# Design review: a nanobody against a Comamonas DUF7673 protein

The site on this DUF7673 family protein from Comamonas mixes grease with charge. Leucine, alanine and tyrosine side chains offer nonpolar surface, but they lie among acids and lysines that are costly to bury without partners. A binder has to cover the former while accommodating the latter.

Target sequence: MTSLSFSTFANPQHSHYEVIKESLEDMLKLAEGYGGQSPHARRILLSLYDPQGYEMCGNDFRGLDIPHIHHAINILHEHGLCRKNIFSLVESSEERILKIAKRASPAKT

Starting binder, a 112-residue nanobody: EVQLVESGGGLVQAGGSLRLSCVASGITDGRSMMAWYRQPPGNERDWVATIGPRGTAYADSVKGRFTVSRDNAKNTLYLQMNSLEPEDTATYYCWDARNDIWGQGTLVTVSS

Backbone model:
Amino acid sequence: MTSLSFSTFANPQHSHYEVIKESLEDMLKLAEGYGGQSPHARRILLSLYDPQGYEMCGNDFRGLDIPHIHHAINILHEHGLCRKNIFSLVESSEERILKIAKRASPAKT
Amino acid sequence: EVQLVESGGGLVQAGGSLRLSCVASGITDGRSMMAWYRQPPGNERDWVATIGPRGTAYADSVKGRFTVSRDNAKNTLYLQMNSLEPEDTATYYCWDARNDIWGQGTLVTVSS
Repeated sequence: MTSLSFSTFANPQHSHYEVIKESLEDMLKLAEGYGGQSPHARRILLSLYDPQGYEMCGNDFRGLDIPHIHHAINILHEHGLCRKNIFSLVESSEERILKIAKRASPAKT
Repeated sequence: EVQLVESGGGLVQAGGSLRLSCVASGITDGRSMMAWYRQPPGNERDWVATIGPRGTAYADSVKGRFTVSRDNAKNTLYLQMNSLEPEDTATYYCWDARNDIWGQGTLVTVSS
């Protein structure tokens, strides 16, 4: 987790965005899968992409193996900085998110 | 109560165009993801296009021919379908991500 630096918020180094790109790719692959972790990854990603349509909860993090938790935290951290749209960092990530949107259906109320 | 009502379907010759509409009633935010799906006769419902907060995505079979758009003031989702082909024949359904609901569908028939 400590590979990210707040000191580069205005013009982050290339290596910083490589870490975020790696983390987003990890979570996208997990979200596209069909394993037990996949629903958690889908909710996390979709809640960042379309917060009006999707929610996540703390238990979604508990549904991930530790390396995936680290990746989820990396993208959540960068998303909160509001510098650059994280979904612009991985080619076709927006298209991949939009394709899985139905599989990440919101919790029923 | 939220409802989606599709319209604009009909019979059209190959090469023609149609514009489908999906009016959302009872929804107060128009920024959530919405999508078009289609169900060809005797087949499962297939994804066609999605519009999200910042972009759109299309199935490969419709890229360059179909355009999804929306008018948030009217709570209406559109699908402009150009260069229609017989394999585009299907019932077209609109889907709203926030409520996870479907409309009742509108039939598009493309004749040779």

Every structure and binding change here comes from a computer model's assessment of each variant, and none is measured. Numbering is sequential along each chain, with no antibody scheme. Edited positions are always the binder's, and the residues they touch are the target's. Each mutant is built on, and compared with, the best design so far, called the incumbent.

## The surface around the target's Y49 and L98

The first mutant changes M to I at position 33, in CDR1. The methionine packs against L46, Y49, D50, Y54, L98 and A101, and its backbone hydrogen-bonds to D50. Versus the starting design, the mutant is predicted to bind better, and it becomes the incumbent. Isoleucine keeps all of this except L46, while the binder's P53 loses D50 and its G55 loses a backbone bond to E94. Contacts alone do not explain the gain, though a stiffer, branched side chain may cost less to hold in place.

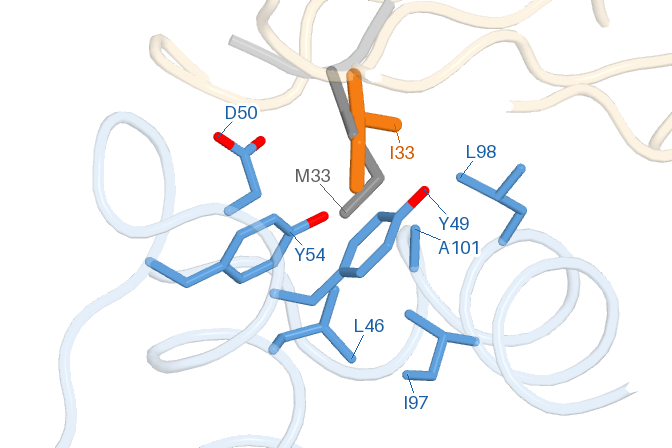
M to I at position 33 near the target's Y49, D50, Y54 and L98, with the old side chain gray, the new one orange and target residues blue. The close-ups each come from a single predicted structure, whose polar contacts are dashed; the text follows the consensus of the predictions, so the two can differ.

Next come T to Y at position 50 and Y to Q at position 58, both in CDR2. The threonine rests on L98, and the tyrosine only grazes K99. The modelled binder engages the target about as before, so the incumbent stays. The new tyrosine reaches L98 and K99, and the glutamine finds no stable partner. Hydrogen bonds to D50 and E94 appear elsewhere, but the binder's R54 loses a salt bridge to E94, so gains and losses may cancel.

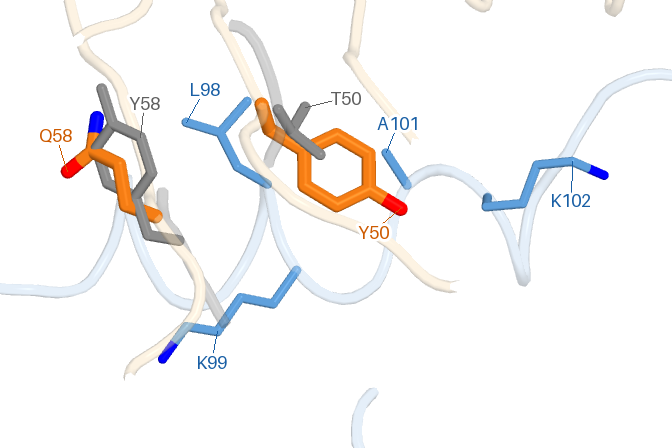
T to Y at position 50 and Y to Q at position 58, with the target's L98, K99, A101 and K102.

I to T at position 33 replaces the isoleucine lying against Y49, D50, Y54, L98 and A101. With this edit, predicted binding holds steady, and isoleucine is retained. Threonine gives up the packing but adds a side-chain hydrogen bond to D50 alongside the backbone one. The binder's T50 also gains a bond to the backbone of L98, while its R54 again loses the salt bridge. Polar contacts seem able to make up for the lost nonpolar ones.

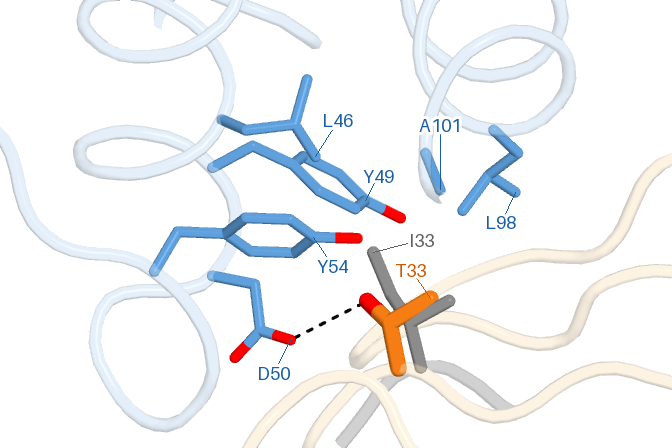
I to T at position 33, beside the target's Y49, D50, Y54 and L98.

## CDR2 along the E94 helix, and neighboring loops

One mutant combines T to L at position 50, G to A at position 55 and Y to W at position 58. The threonine packs on L98, the glycine brushes Y49 and L98, and the tyrosine brushes K99. When these edits enter the incumbent, predicted binding declines sharply, and the mutant is dropped. Leucine covers L98 and K99, alanine skims E94 and L98, and tryptophan has no lasting contact. The binder's K63 loses its salt bridge to E95, but also an unfavorable approach to K99. Neither the contacts nor any single edit clearly accounts for so large a fall.

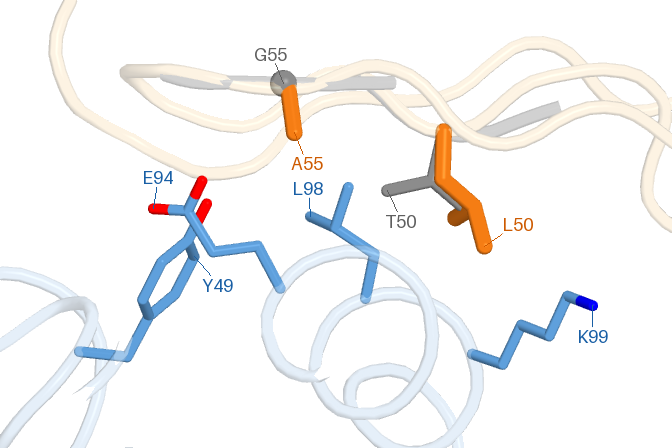
T to L at position 50 and G to A at position 55, with the target's Y49, E94, L98 and K99.

A to R at position 57 alters a CDR2 alanine that sits against E95 and L98. Versus the incumbent, this mutant is predicted to bind far worse and is discarded. The model cannot place it reliably. Arginine could in principle pair with E95, but it probably lacks room against the helix and would bring positive charge near K99.

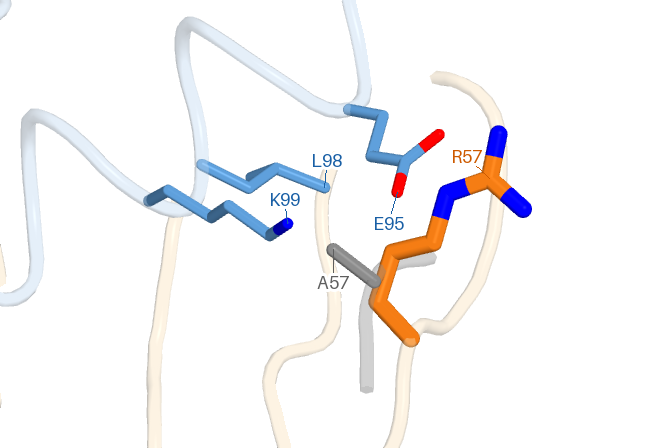
A to R at position 57, facing the target's E95, L98 and K99.

I to L at position 33 comes with G to L at position 52. The isoleucine occupies the patch between Y49 and A101, and the CDR2 glycine lightly touches Y49 and L98. The binder is now expected to engage the target far less readily, so neither edit is kept. No dependable bound arrangement emerges. Position 33 has already accepted varied side chains, which makes crowding at position 52 the likelier cause, although the edits are not separated.

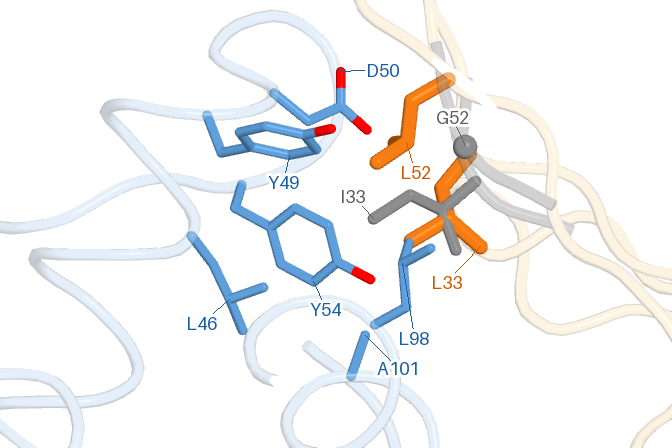
I to L at position 33 and G to L at position 52, near the target's Y49, D50, Y54 and L98.

G to A at position 55 is paired with N to R at position 99, in CDR3. The glycine brushes Y49 and L98, and the asparagine has no regular partner. With both edits, predicted binding improves, and this mutant becomes the incumbent. Alanine packs on E94, while arginine just reaches K108. The binder's R54 now packs on E94 and its A57 on K99, though its I33 loses the backbone bond to D50. CDR2 may sit more snugly on the helix, but the credit belongs to the pair. Since the same alanine appears in an earlier, much weaker mutant, its company evidently matters.

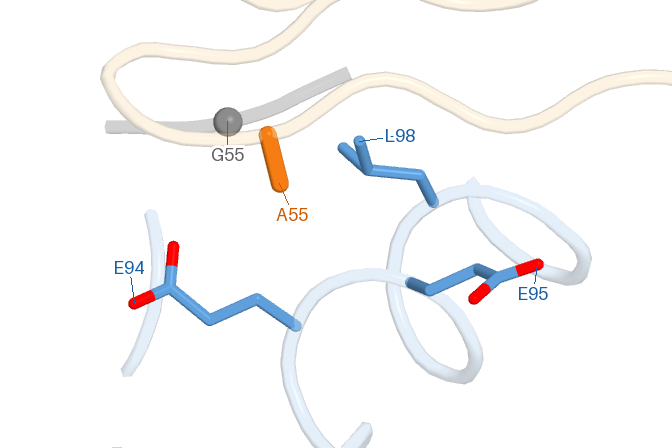
G to A at position 55, beside the target's E94, E95 and L98.

T to I at position 28 changes a CDR1 residue with no stable target contact. When it is introduced, modelled binding holds steady, and the incumbent stands. Isoleucine also stays clear of the target, so its extra nonpolar surface presumably has nothing to cover.

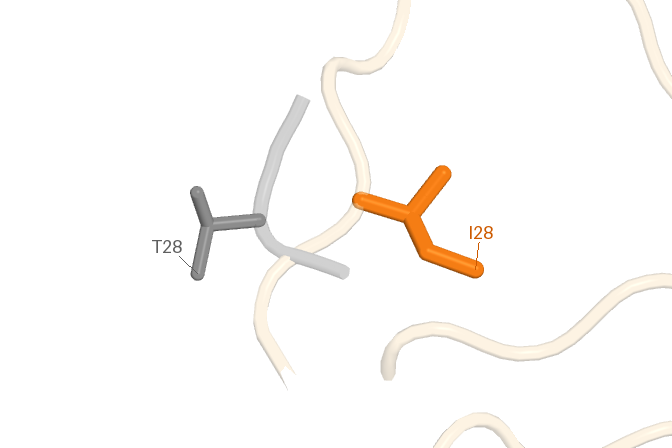
T to I at position 28, with no target residue close enough to draw.

## The target's K102, Y54 and D50

D to L at position 100 replaces a CDR3 aspartate that forms a salt bridge with K102 and packs on K108. Versus the incumbent, the mutant is predicted to bind far worse and is set aside. Its position on the target becomes uncertain. Leucine is similar in size but uncharged, so the likely cost is leaving K102 without its acidic partner.

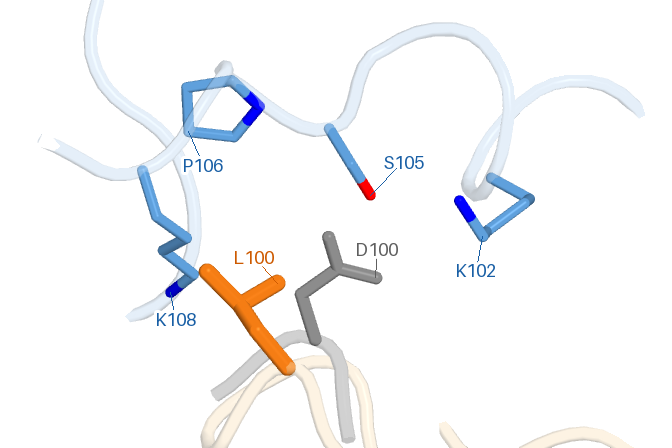
D to L at position 100, laid onto the earlier design's pose, with the target's K102, S105, P106 and K108.

W to F at position 95 and A to M at position 97 both alter CDR3. The tryptophan lies against A101 and K102, and the alanine against Y54. The binder's predicted hold on the target is now far weaker, and both edits are dropped. The model settles on no trustworthy complex. Phenylalanine may cover too little of the helix, methionine may crowd Y54, or both may contribute.

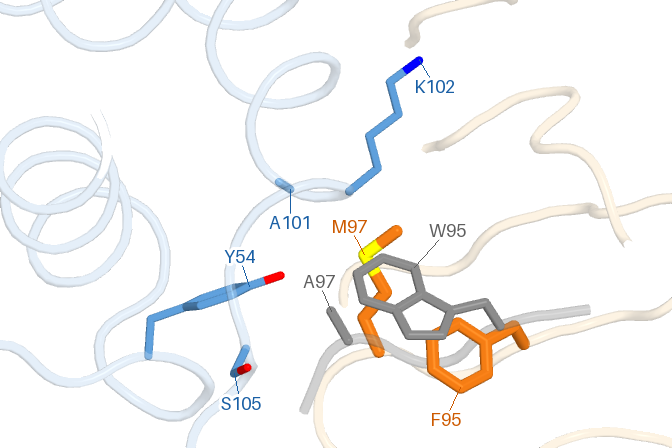
W to F at position 95 and A to M at position 97, near the target's Y54, A101 and K102.

T to Y at position 56 accompanies A to I at position 97. The CDR2 threonine skims E95 and L98, and the alanine packs on Y54. With these edits, predicted binding weakens greatly, leaving the incumbent in place. Again there is no reliable placement. A second large loss involving a bigger residue at position 97 suggests little space beside Y54, although the tyrosine could also be responsible.

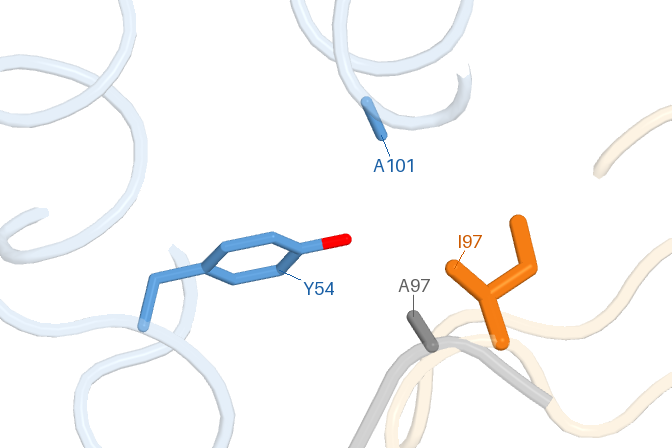
A to I at position 97, beside the target's Y54 and A101.

S to G at position 32 trims a CDR1 serine that only grazes D50. When this edit is made in the incumbent, computed binding is essentially unchanged, and it is not adopted. Glycine grazes D50 too, suggesting that the hydroxyl contributes little here.

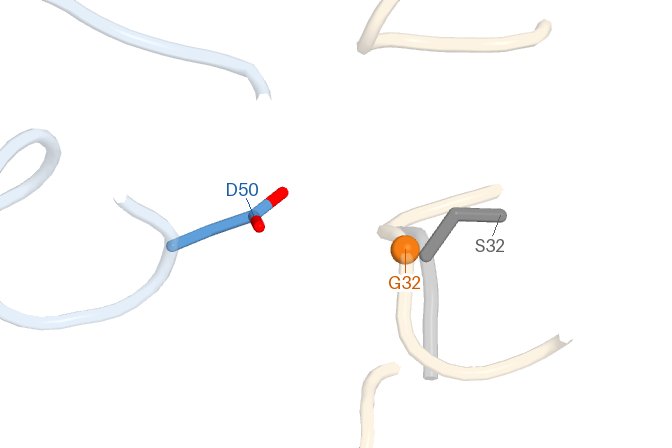
S to G at position 32, next to the target's D50.

Another mutant joins G to F at position 52, A to D at position 97 and D to L at position 100. The glycine brushes L98, the alanine rests on Y54, and the aspartate contacts K102 and K108. Versus the incumbent, it is predicted to bind far worse and is not kept. No dependable complex is modelled. The leucine causes a large loss by itself, so this result says little about the other edits, except that an acid at position 97 does not rescue this combination.

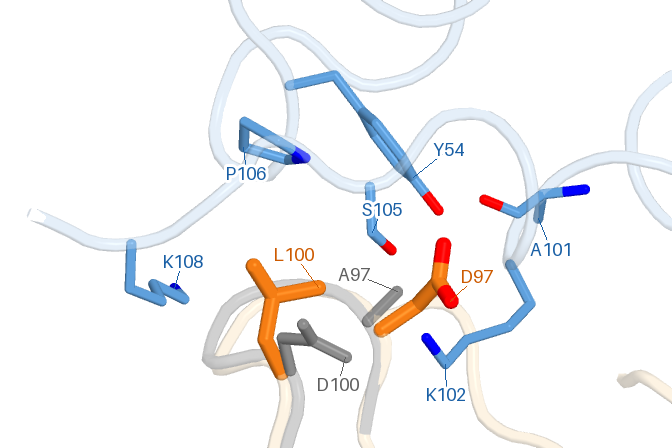
D to L at position 100 and A to D at position 97, laid onto the earlier design's pose near the target's Y54, K102 and K108.

## The target's Y49 and E94, and the rim at K102

T to I at position 28, R to D at position 31 and P to K at position 53 arrive together. Neither CDR1 residue has a steady contact, while the CDR2 proline packs on Y49. The binder is predicted to engage the target much as before, and the incumbent remains. Lysine keeps the packing and adds hydrogen bonding to Y49, including to its backbone, while the CDR1 replacements stay out of contact. Why the new bonding brings no net gain is unclear.

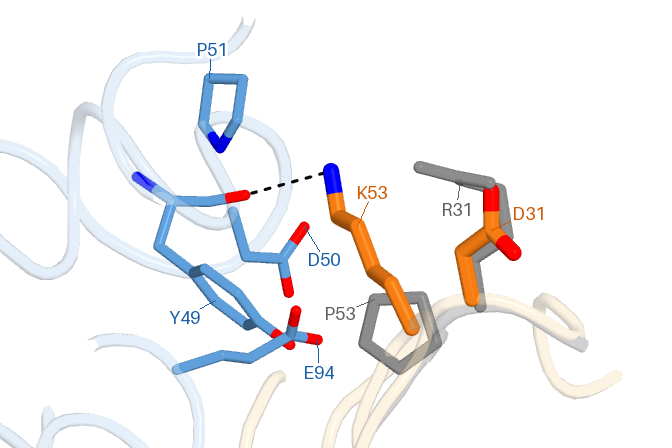
P to K at position 53 and R to D at position 31, with the target's Y49, D50 and E94.

The following mutant carries D to S at position 29, S to G at position 32 and P to K at position 53. The aspartate brushes Q52, the serine brushes D50, and the proline lies on Y49. With this set, predicted binding improves, and all three edits pass into the new incumbent. Position 29 loses its contact, and the glycine still skims D50. Lysine packs on and hydrogen-bonds to Y49, and the backbone at binder positions 53, 54 and 55 now bonds to E94.

Unlike proline, lysine has a backbone NH to donate, which may help the loop cradle that acid. Yet the lysine brings no gain in the previous mutant, nor does the glycine alone, so only the combination can be credited.

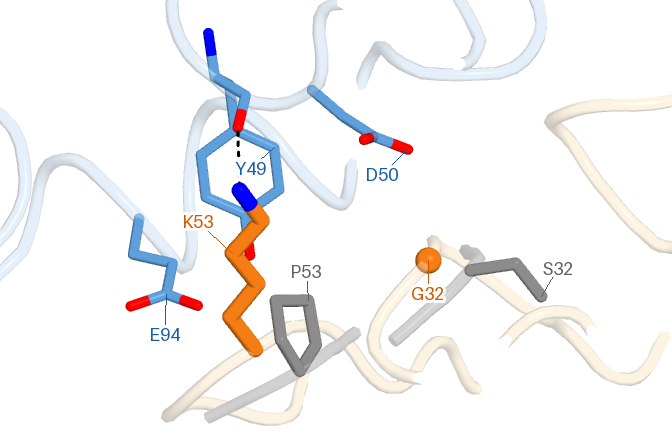
P to K at position 53 and S to G at position 32, near the target's Y49, D50 and E94.

I to N at position 51 is combined with G to L at position 52. The isoleucine grazes L98, and the glycine grazes Y49, E94 and L98. When both enter the incumbent, predicted binding falls steeply, and they are rejected. Asparagine still grazes L98. Leucine packs on Y49 and D50, but the binder's K53 loses its packing and hydrogen bonds with Y49. The leucine appears to displace its neighbor, though a polar residue at position 51 might also unsettle the loop.

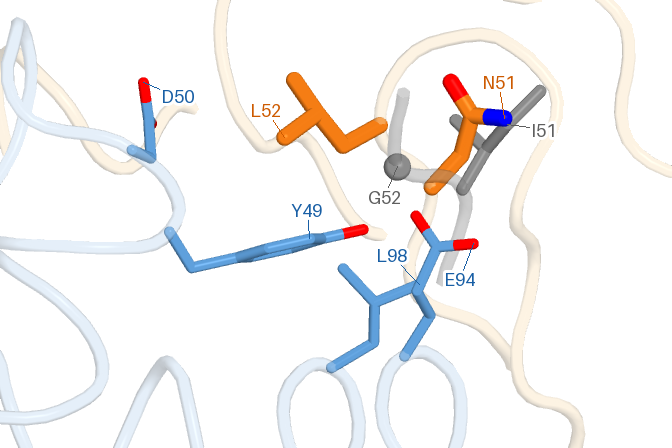
G to L at position 52 and I to N at position 51, with the target's Y49, D50, E94 and L98.

T to I at position 28 returns on this newer background, where the threonine still has no stable partner. Versus the incumbent, the mutant is predicted to bind about equally well and is not carried forward. Isoleucine again makes no lasting contact, consistent with a position outside the interface.

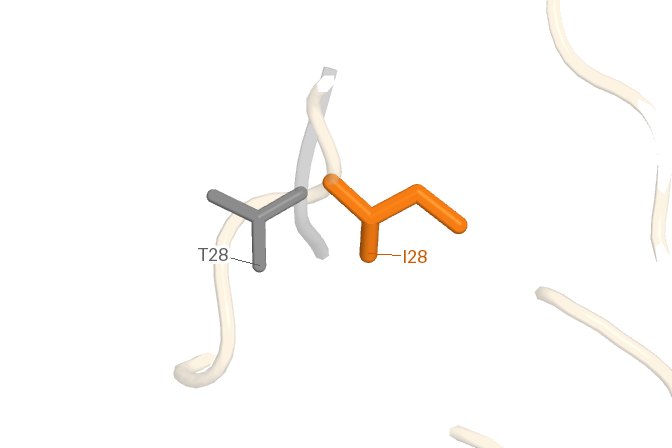
T to I at position 28, with no target residue within drawing range.

D to R at position 100 reverses the charge of the aspartate paired with K102. The modelled binder now engages the target less readily, so the aspartate stays. Arginine hydrogen-bonds to the backbone of the target's G53, and the salt bridge is gone. The binder's I33 shifts from A101 toward D50, and its K53 and A55 lose their backbone bonds to E94. As with leucine, the missing acid is the likely cause, and the new hydrogen bond may explain why this loss is milder.

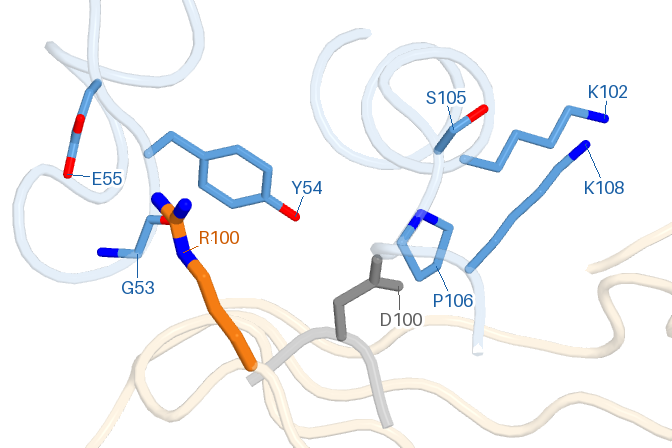
D to R at position 100, among the target's G53, Y54, K102 and K108.

## What the target wants

The best design overall carries D to S at position 29, S to G at 32, M to I at 33, P to K at 53, G to A at 55 and N to R at 99. It is predicted to bind far better than the start, with a confidently modelled interface.

Final sequence: EVQLVESGGGLVQAGGSLRLSCVASGITSGRGIMAWYRQPPGNERDWVATIGKRATAYADSVKGRFTVSRDNAKNTLYLQMNSLEPEDTATYYCWDARRDIWGQGTLVTVSS

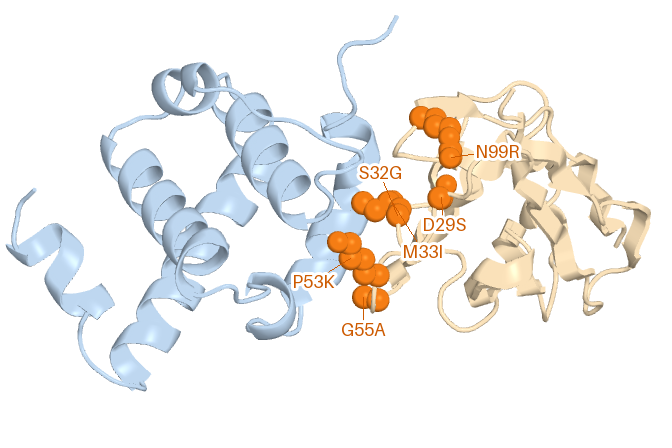
The whole final complex, with the target pale blue, the binder pale orange and side chains that differ from the start as orange spheres.

The predictions favor a compact, branched residue at binder position 33, over the target's Y49, L98 and A101. Isoleucine outperforms methionine, and threonine does about as well as isoleucine. In CDR2, they favor lysine, arginine and alanine at positions 53 to 55, with the lysine on Y49, the backbone bonded to E94 and the arginine forming a salt bridge to it.

The clearest charge preference is an acid at binder position 100, opposite the target's K102. The binder's W95 and W102 pack on that same lysine, its W47 on K99, and its R98 pairs with the target's D50. Of these, only W95 is ever edited, and never alone.

The predictions favor small residues where the surfaces approach closely: alanine at position 57, and probably glycine at 52 and alanine at 97, whose replacements are only tried alongside other edits. They argue against bulk at those positions and against removing or reversing the charge at position 100, and they offer no reward for added grease at position 28.